Target, an antibiotic biosynthesis monooxygenase from Geothrix: MRPSPKSSVKVMSALLTARPEKQEEFLQTLQSLKHDIQQQSGCLECTIGQEASGGPEFFIFVVWKDLAHLEAHLDSEAFRILLGATSVLTAPAGFRFIAADSAFSPQGFLGRNRRAVS

Starting nanobody: QVQLVESVGGLVQPGDSLRLSCAASGPGSSIYAMAWFRQVPGKEREFVSHIRSDGSTKYADSVEGRFTISRDSAKRTVYLQMNTLAPEDTAAYYCAAIGPILLNYDESIFKISWGQGTLVTVSS

Predicted complex (target, then binder):
């Protein structure tokens, strides 16, 4: 589903660096949270990733239908578990919250016809 | 970066009360939420309670009705009143602050800052 400009999706993302001795525990926690988050109402996308070499850097990226669904997630048990898990990070976790508009097309940056998609 | 200092915990008996405080200092224009978590050695840190900037509160099921979170008028110190303490409440208690560091446009970054923790022991 593509949101209208008035109902722009809300993105939550974070780059999370676990202490090396805790990285397997942290990965298992993120995998469990992905399943829980994907089932929450309004979740359009939930992706976790790990640095390609298998190092301690992890990425989480969640797209919510609108602000109300993001706010409901921030009140959820899944988010509270994620917060508690940040205790094993090497630095304070930063969660980036972005309003995203589906009208933007990256094709305009690649030298092709510059029309907005959707 | 926000710095958090918890009050000293304590050794108490079952049924006792104890009040923890946590003061936030350092740069940061606002704090979205302040929270208490606790951790028993060998287990993951678990949520206890939070209070948001609008005053709304939430509690873990295991403490609801016994614990009360509150804050001062400047919204930079949070308190946890712990009543009817039981041995199961024995843990290191950590204060957390969730707040924006930057941004005046359609983007926000919320950082989680943790205190060093304070031990509460309820004798068995």
């Amino acid at each position: 589903m593509r949101p209208s400009p008035k109902s722009s999706v809300k993105v939550m993302s974070a780059l999370l660096t676990a202490r090396p001795e805790k990285q397997e525990e942290f990965l298992q926690t993120l995998q469990s949270l992905k399943h829980d988050i994907q089932q929450q109402s309004g979740c359009l996308e939930c992706t976790i990733g790990q640095e390609a070499s298998g190092g301690p850097e992890f990425f989480i990226f969640v797209v919510w239908k609108d602000l109300a669904h993001l706010e409901a997630h921030l009140d959820s048990e899944a988010f509270r578990i994620l917060l508690g898990a940040t205790s094993v990070l090497t630095a304070p976790a930063g969660f980036r919250f972005i309003a995203a508009d589906s009208a933007f097309s990256p094709q305009g940056f690649l030298g092709r016809n510059r029309r907005a998609v959707s | 970066q926000v710095q958090l200092v918890e009050s000293v915990g304590g050794l108490v008996q079952p049924g006792d009360s104890l009040r923890l405080s946590c003061a936030a200092s350092g740069p940061g224009s606002s704090i979205y939420a302040m929270a208490w978590f606790r951790q028993v050695p060998g287990k993951e840190r678990e949520f206890v309670s939070h209070i948001r900037s609008d005053g709304s509160t939430k509690y873990a099921d295991s403490v609801e009705g016994r614990f009360t979170i509150s804050r001062d008028s400047a919204k930079r110190t949070v308190y946890l009143q712990m009543n009817t303490l039981a041995p199961e409440d024995t843990a290191a208690y950590y204060c957390a602050a969730i707040g924006p560091i930057l941004l005046n446009y359609d983007e926000s970054i919320f950082k989680i800052s943790w205190g060093q923790g304070t031990l509460v022991t309820v004798s068995s």

The site combined a helical surface of the target, including Leu74, Asp75, Arg80 and Leu83, with a strand running from Gly94 to Ala99. The nanobody's CDR3 paired with that strand through backbone hydrogen bonds, while its CDR2 and framework met the helices. Residues are numbered sequentially along each chain, not by an antibody scheme. All structures and effects on binding came from computational prediction, and none was measured.

## Arg52 to tryptophan

Tryptophan in place of Arg52, in CDR2, was predicted to weaken binding. The arginine had formed a salt bridge with target Asp75 and a hydrogen bond to the backbone of target Leu74. The variant could not be placed reliably on the target, plausibly because a neutral ring cannot replace that charge pairing.

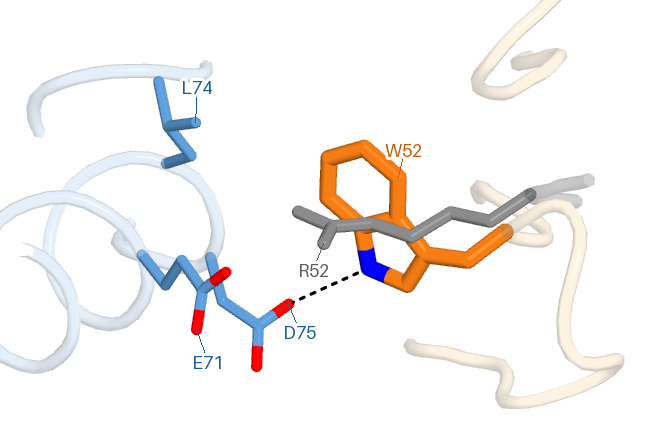
Tryptophan (orange) in place of Arg52 (gray), with target Glu71, Leu74 and Asp75 in blue. Each close-up shows one of several predicted models, with close polar atoms joined by dashes; the description keeps to bonds found in a majority of the models.

## Lys111 to isoleucine

Isoleucine in place of Lys111, in CDR3, underperformed the starting design in silico. The lysine had rested against target Gly94, and the variant had no dependable binding geometry. Isoleucine usually suits a strand, and this modest contact does not explain the loss.

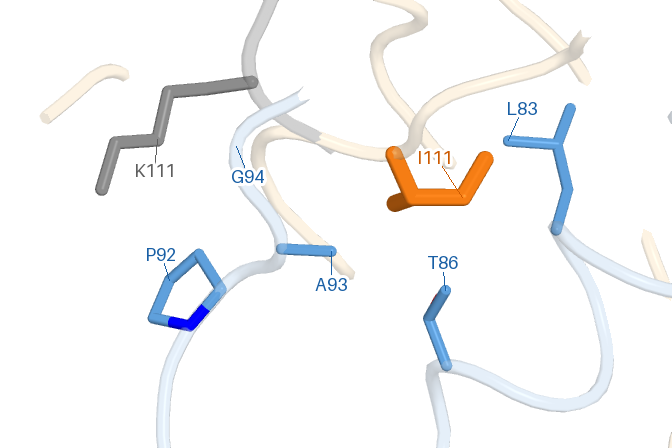
Isoleucine in place of Lys111, overlaid on the earlier pose near target Pro92, Ala93 and Gly94.

## Arg52 to phenylalanine

Phenylalanine in place of the binder's Arg52 gave a predicted loss against the starting design. As with tryptophan, no convincing complex emerged. Both aromatic substitutions removed the positive charge facing target Asp75, suggesting that this spot favored an ionic partner over a hydrophobic ring.

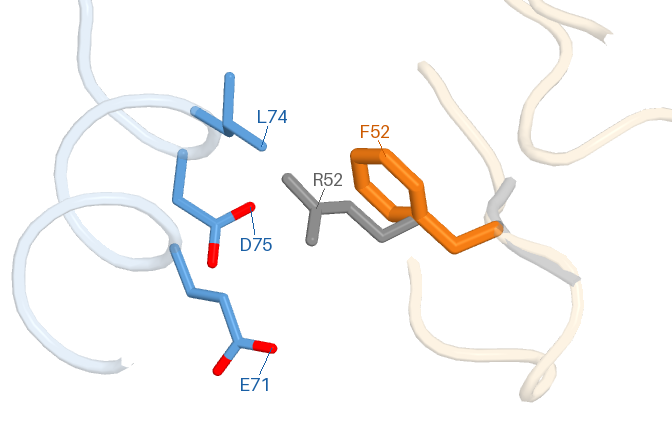
Phenylalanine in place of Arg52, overlaid on the earlier pose beside target Glu71, Leu74 and Asp75.

## Ser108 to asparagine

Asparagine in place of Ser108, in CDR3, was predicted to be deleterious, and the starting design remained the current lead. The serine had shared a backbone hydrogen bond with target Phe97, whereas the variant's placement was uncertain. Asparagine's low preference for strands may have disturbed the pairing.

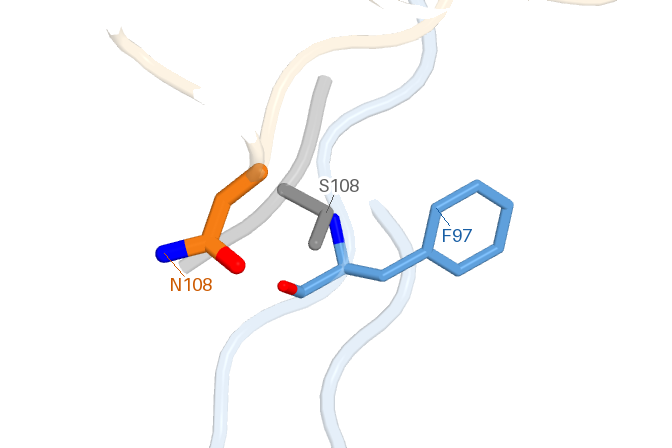
Asparagine in place of Ser108, beside target Phe97.

## Phe110 to tryptophan

Tryptophan in place of Phe110, in CDR3, was predicted to strengthen binding, and this variant became the current lead. Like phenylalanine, it bonded to the backbone of target Phe95 and lay against target Phe97. Elsewhere, binder Trp114 gained contact with target Ser87, while binder Arg52 lost its hydrogen bond to target Leu74. The larger ring may have adjusted how the nanobody was seated.

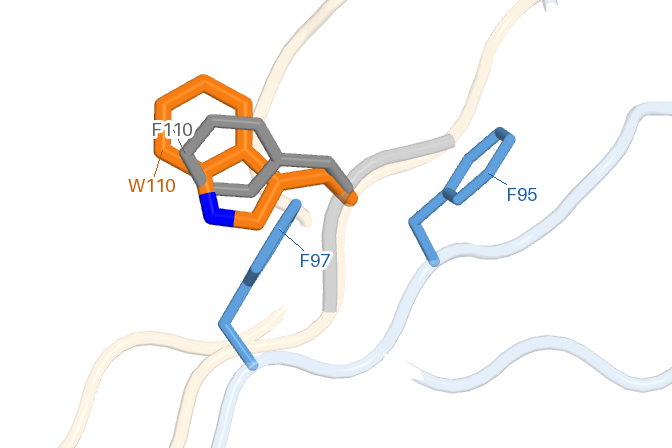
Tryptophan in place of Phe110, with target Phe95 and Phe97.

## Lys58 to glycine

Glycine in place of Lys58, in CDR2, produced a large predicted loss against the current lead. The lysine had packed against target Arg80 despite their like charges, and without it the nanobody had no well-defined position. Lost packing or a more flexible backbone may have outweighed any relief from repulsion.

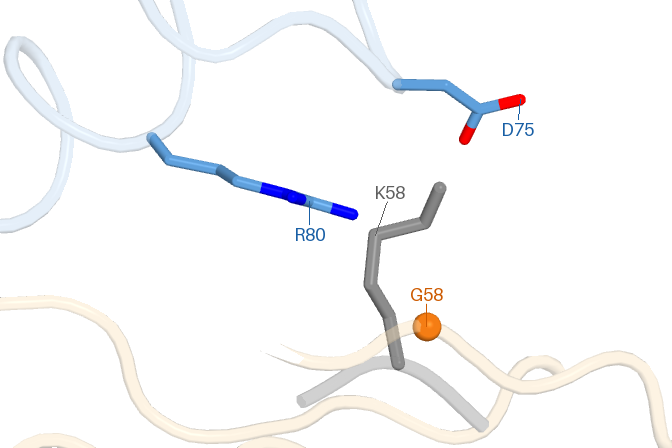
Glycine in place of Lys58, with target Asp75 and Arg80.

## Ile112 to leucine

With leucine in place of Ile112, in CDR3, the variant underperformed the current lead in silico. Leucine still touched target Leu83 and Phe95 but lost the packing and backbone hydrogen bond with target Ala93.

The nanobody also shifted. Its His50 reached target Asp75 and its Ile98 met target Phe97, but its CDR3 gave up the backbone bond to target Ala99, along with a salt bridge and packing at target Arg96. Isoleucine's branching near the backbone may have helped keep the strands aligned.

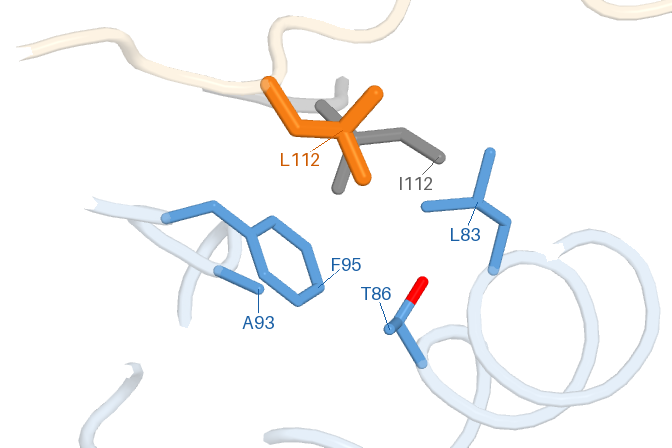
Leucine in place of Ile112, among target Leu83, Thr86, Ala93 and Phe95.

## Asp106 to glutamine

Glutamine in place of Asp106, in CDR3, was predicted to be neutral and was not kept. Both residues made the same backbone hydrogen bond with target Ala99, suggesting that the negative charge contributed little.

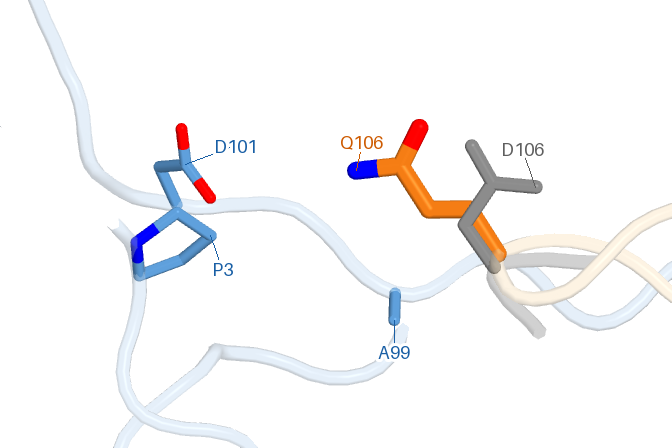
Glutamine in place of Asp106, near target Pro3, Ala99 and Asp101.

## Asp106 to glycine

Glycine in place of the binder's Asp106 left predicted binding about the same, so the current lead stood. The backbone bond to target Ala99 disappeared, and glycine only grazed target Phe97, Ile98 and Ala99. This end of the pairing apparently bore little load.

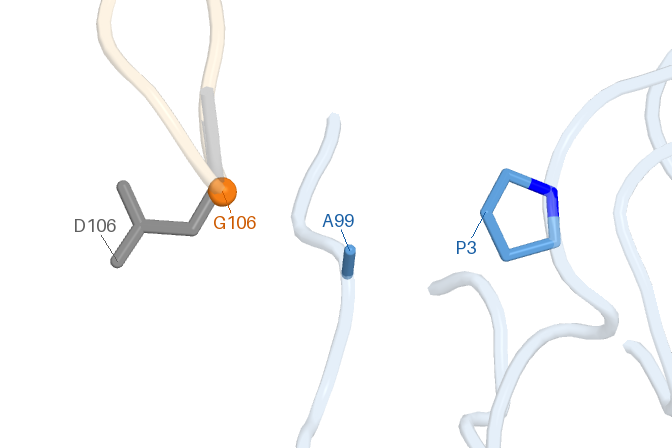
Glycine in place of Asp106, near target Pro3 and Ala99.

## Pro100 to valine

Valine in place of Pro100, in CDR3, brought a predicted gain and joined Trp110 in the current lead. Neither proline nor valine touched the target consistently, but binder Ile98 now packed against target Leu83. The effect was probably indirect: removing proline's backbone constraint may have let the loop settle against the helix.

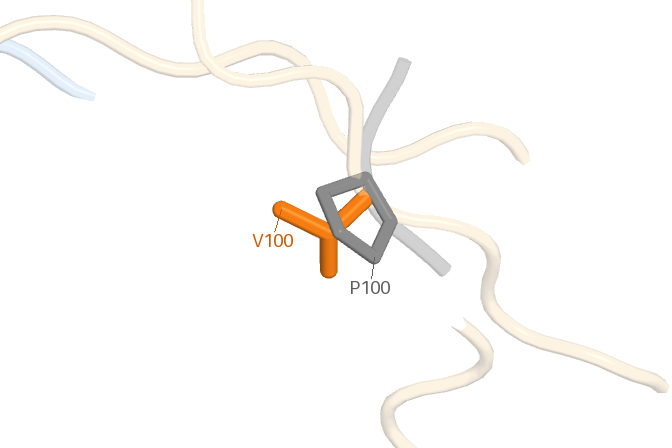
Valine in place of Pro100, with no target residue near enough to be shown.

## Asp106 to glutamate

Glutamate in place of the binder's Asp106 roughly matched the current lead in silico and was not adopted. It preserved both the backbone bond and the packing that aspartate now made with target Ala99. The longer side chain found no additional partner.

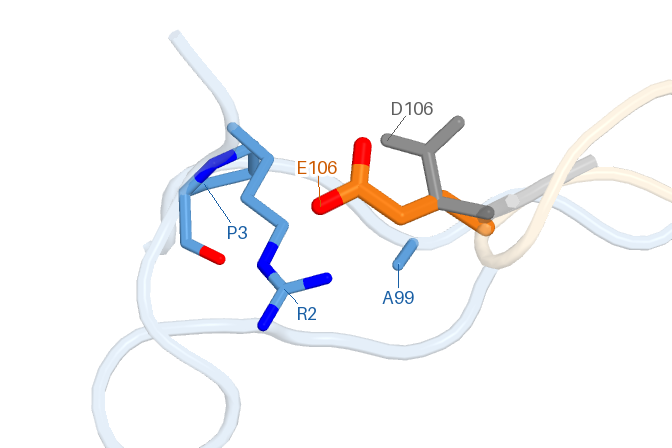
Glutamate in place of Asp106, near target Arg2, Pro3 and Ala99.

## Glu107 to lysine

Lysine in place of Glu107, in CDR3, was predicted to weaken binding relative to the current lead. Contact with target Ile98 survived, but the salt bridge and packing with target Arg96 did not. The likely cause was the charge reversal, which put a positive side chain where the arginine had had an acidic partner.

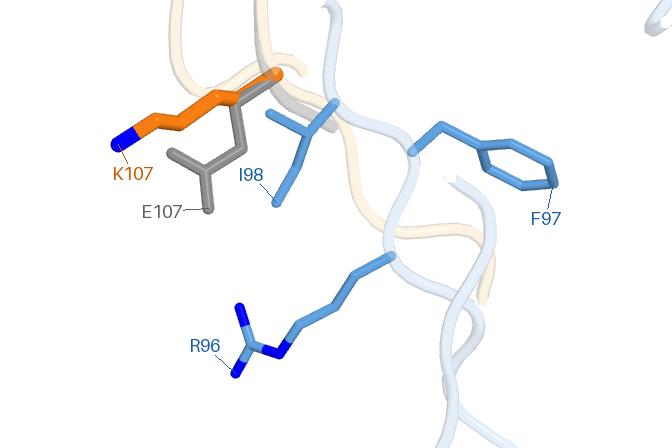
Lysine in place of Glu107, with target Arg96, Phe97 and Ile98.

## Trp110 to arginine

Arginine in place of the binder's Trp110 was predicted to be strongly deleterious. In the current lead, tryptophan lay against target Leu74 and Phe97 while its backbone paired with target Phe95. The variant yielded no trustworthy arrangement, probably reflecting the cost of burying a charge in this hydrophobic patch.

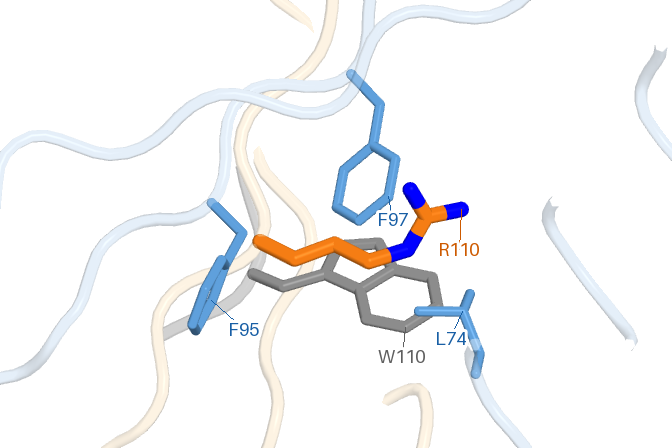
Arginine in place of Trp110, with target Leu74, Phe95 and Phe97.

## Ser108 to methionine

Methionine in place of the binder's Ser108 was predicted to be beneficial and was carried forward with Val100 and Trp110. It kept the backbone bond to target Phe97 and added packing against that residue. Binder Ile109 also gained contact with target Gly94, and binder Trp110 with target Phe79. Unlike the polar asparagine, methionine offered a flexible, nonpolar chain that plausibly suited the aromatic surface.

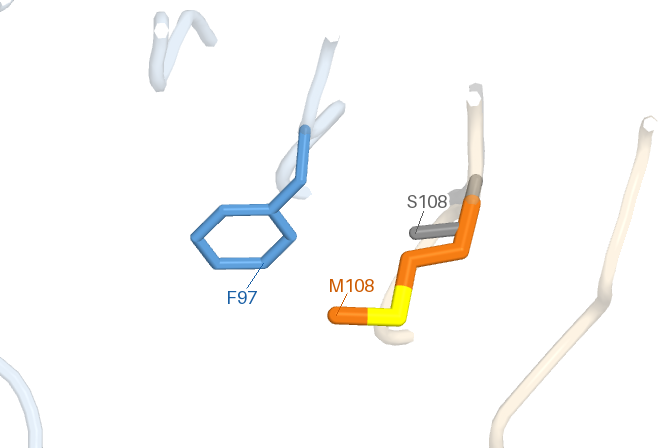
Methionine in place of Ser108, beside target Phe97.

## Trp110 to phenylalanine

Phenylalanine in place of the binder's Trp110, a return to the starting residue, was predicted to be neutral, and tryptophan stayed. The smaller ring lost target Phe79 but retained packing with target Leu74 and Phe97, and the backbone bond to target Phe95 held. Tryptophan's earlier advantage may have faded once Val100 and Met108 were present, though the contacts do not show why.

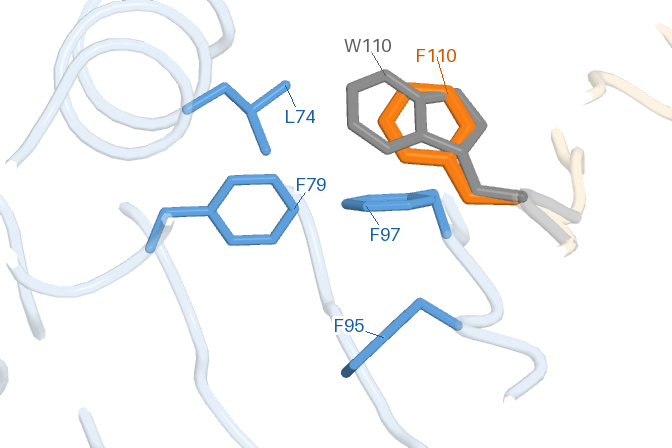
Phenylalanine in place of Trp110, among target Leu74, Phe79, Phe95 and Phe97.

## Asp106 to tyrosine

Tyrosine in place of the binder's Asp106 made no appreciable difference to predicted binding and was not retained. It kept the backbone bond to target Ala99 and traded packing there for packing and a hydrogen bond with target Asp101. The exchange fitted the picture of a tolerant position at the edge of the interface.

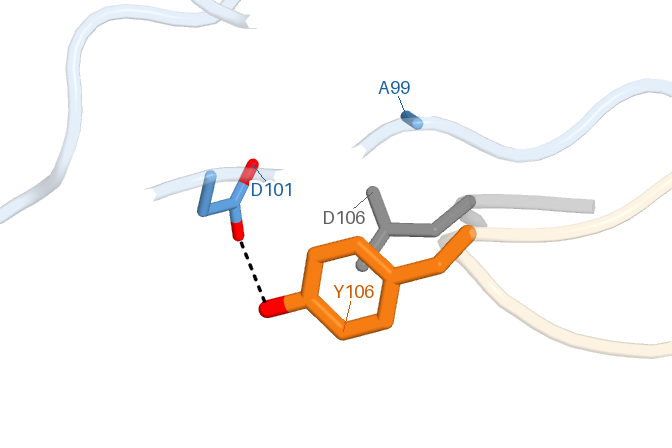
Tyrosine in place of Asp106, with target Ala99 and Asp101.

## The resulting design

The best design carried valine in place of Pro100, methionine in place of Ser108 and tryptophan in place of Phe110. It far outperformed the starting nanobody in silico, and its interface was predicted with confidence.

Final nanobody: QVQLVESVGGLVQPGDSLRLSCAASGPGSSIYAMAWFRQVPGKEREFVSHIRSDGSTKYADSVEGRFTISRDSAKRTVYLQMNTLAPEDTAAYYCAAIGVILLNYDEMIWKISWGQGTLVTVSS

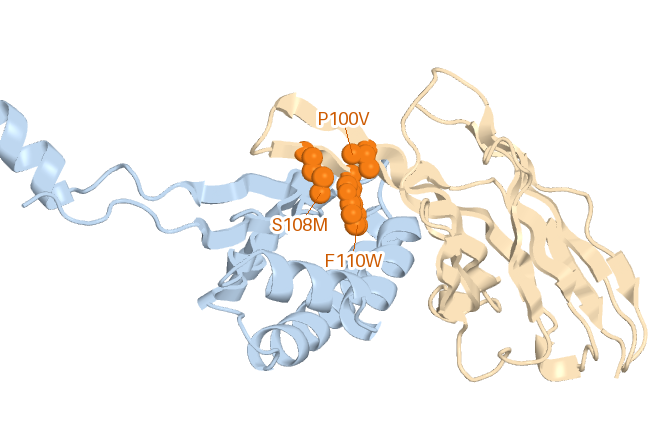
The final complex, with the target in pale blue, the nanobody in pale orange and its substituted side chains Val100, Met108 and Trp110 as orange spheres.

## What the target wants

The predictions favored a CDR3 that paired along the target's backbone from Ala93 to Ala99 and covered the adjacent hydrophobic surface. On the binder, that meant an aromatic ring at 110, either tryptophan or phenylalanine in the final context, nonpolar methionine at 108 against target Phe97, and isoleucine at 112 against target Leu83, Ala93 and Phe95. Valine was preferred to proline at binder position 100, probably for loop shape, while position 106 accepted every substitution tried without a predicted gain.

Complementary charges were favored around this core, with binder Arg52 facing target Asp75 and binder Glu107 facing target Arg96. The nanobody's framework residues Phe37, Arg45, Phe47 and Trp114 lay against the helical surface, but were never varied.

On the binder, the predictions argued against aromatic rings at 52, glycine at 58, positive charge at 107 or 110, asparagine at 108, isoleucine at 111 and even the conservative leucine at 112.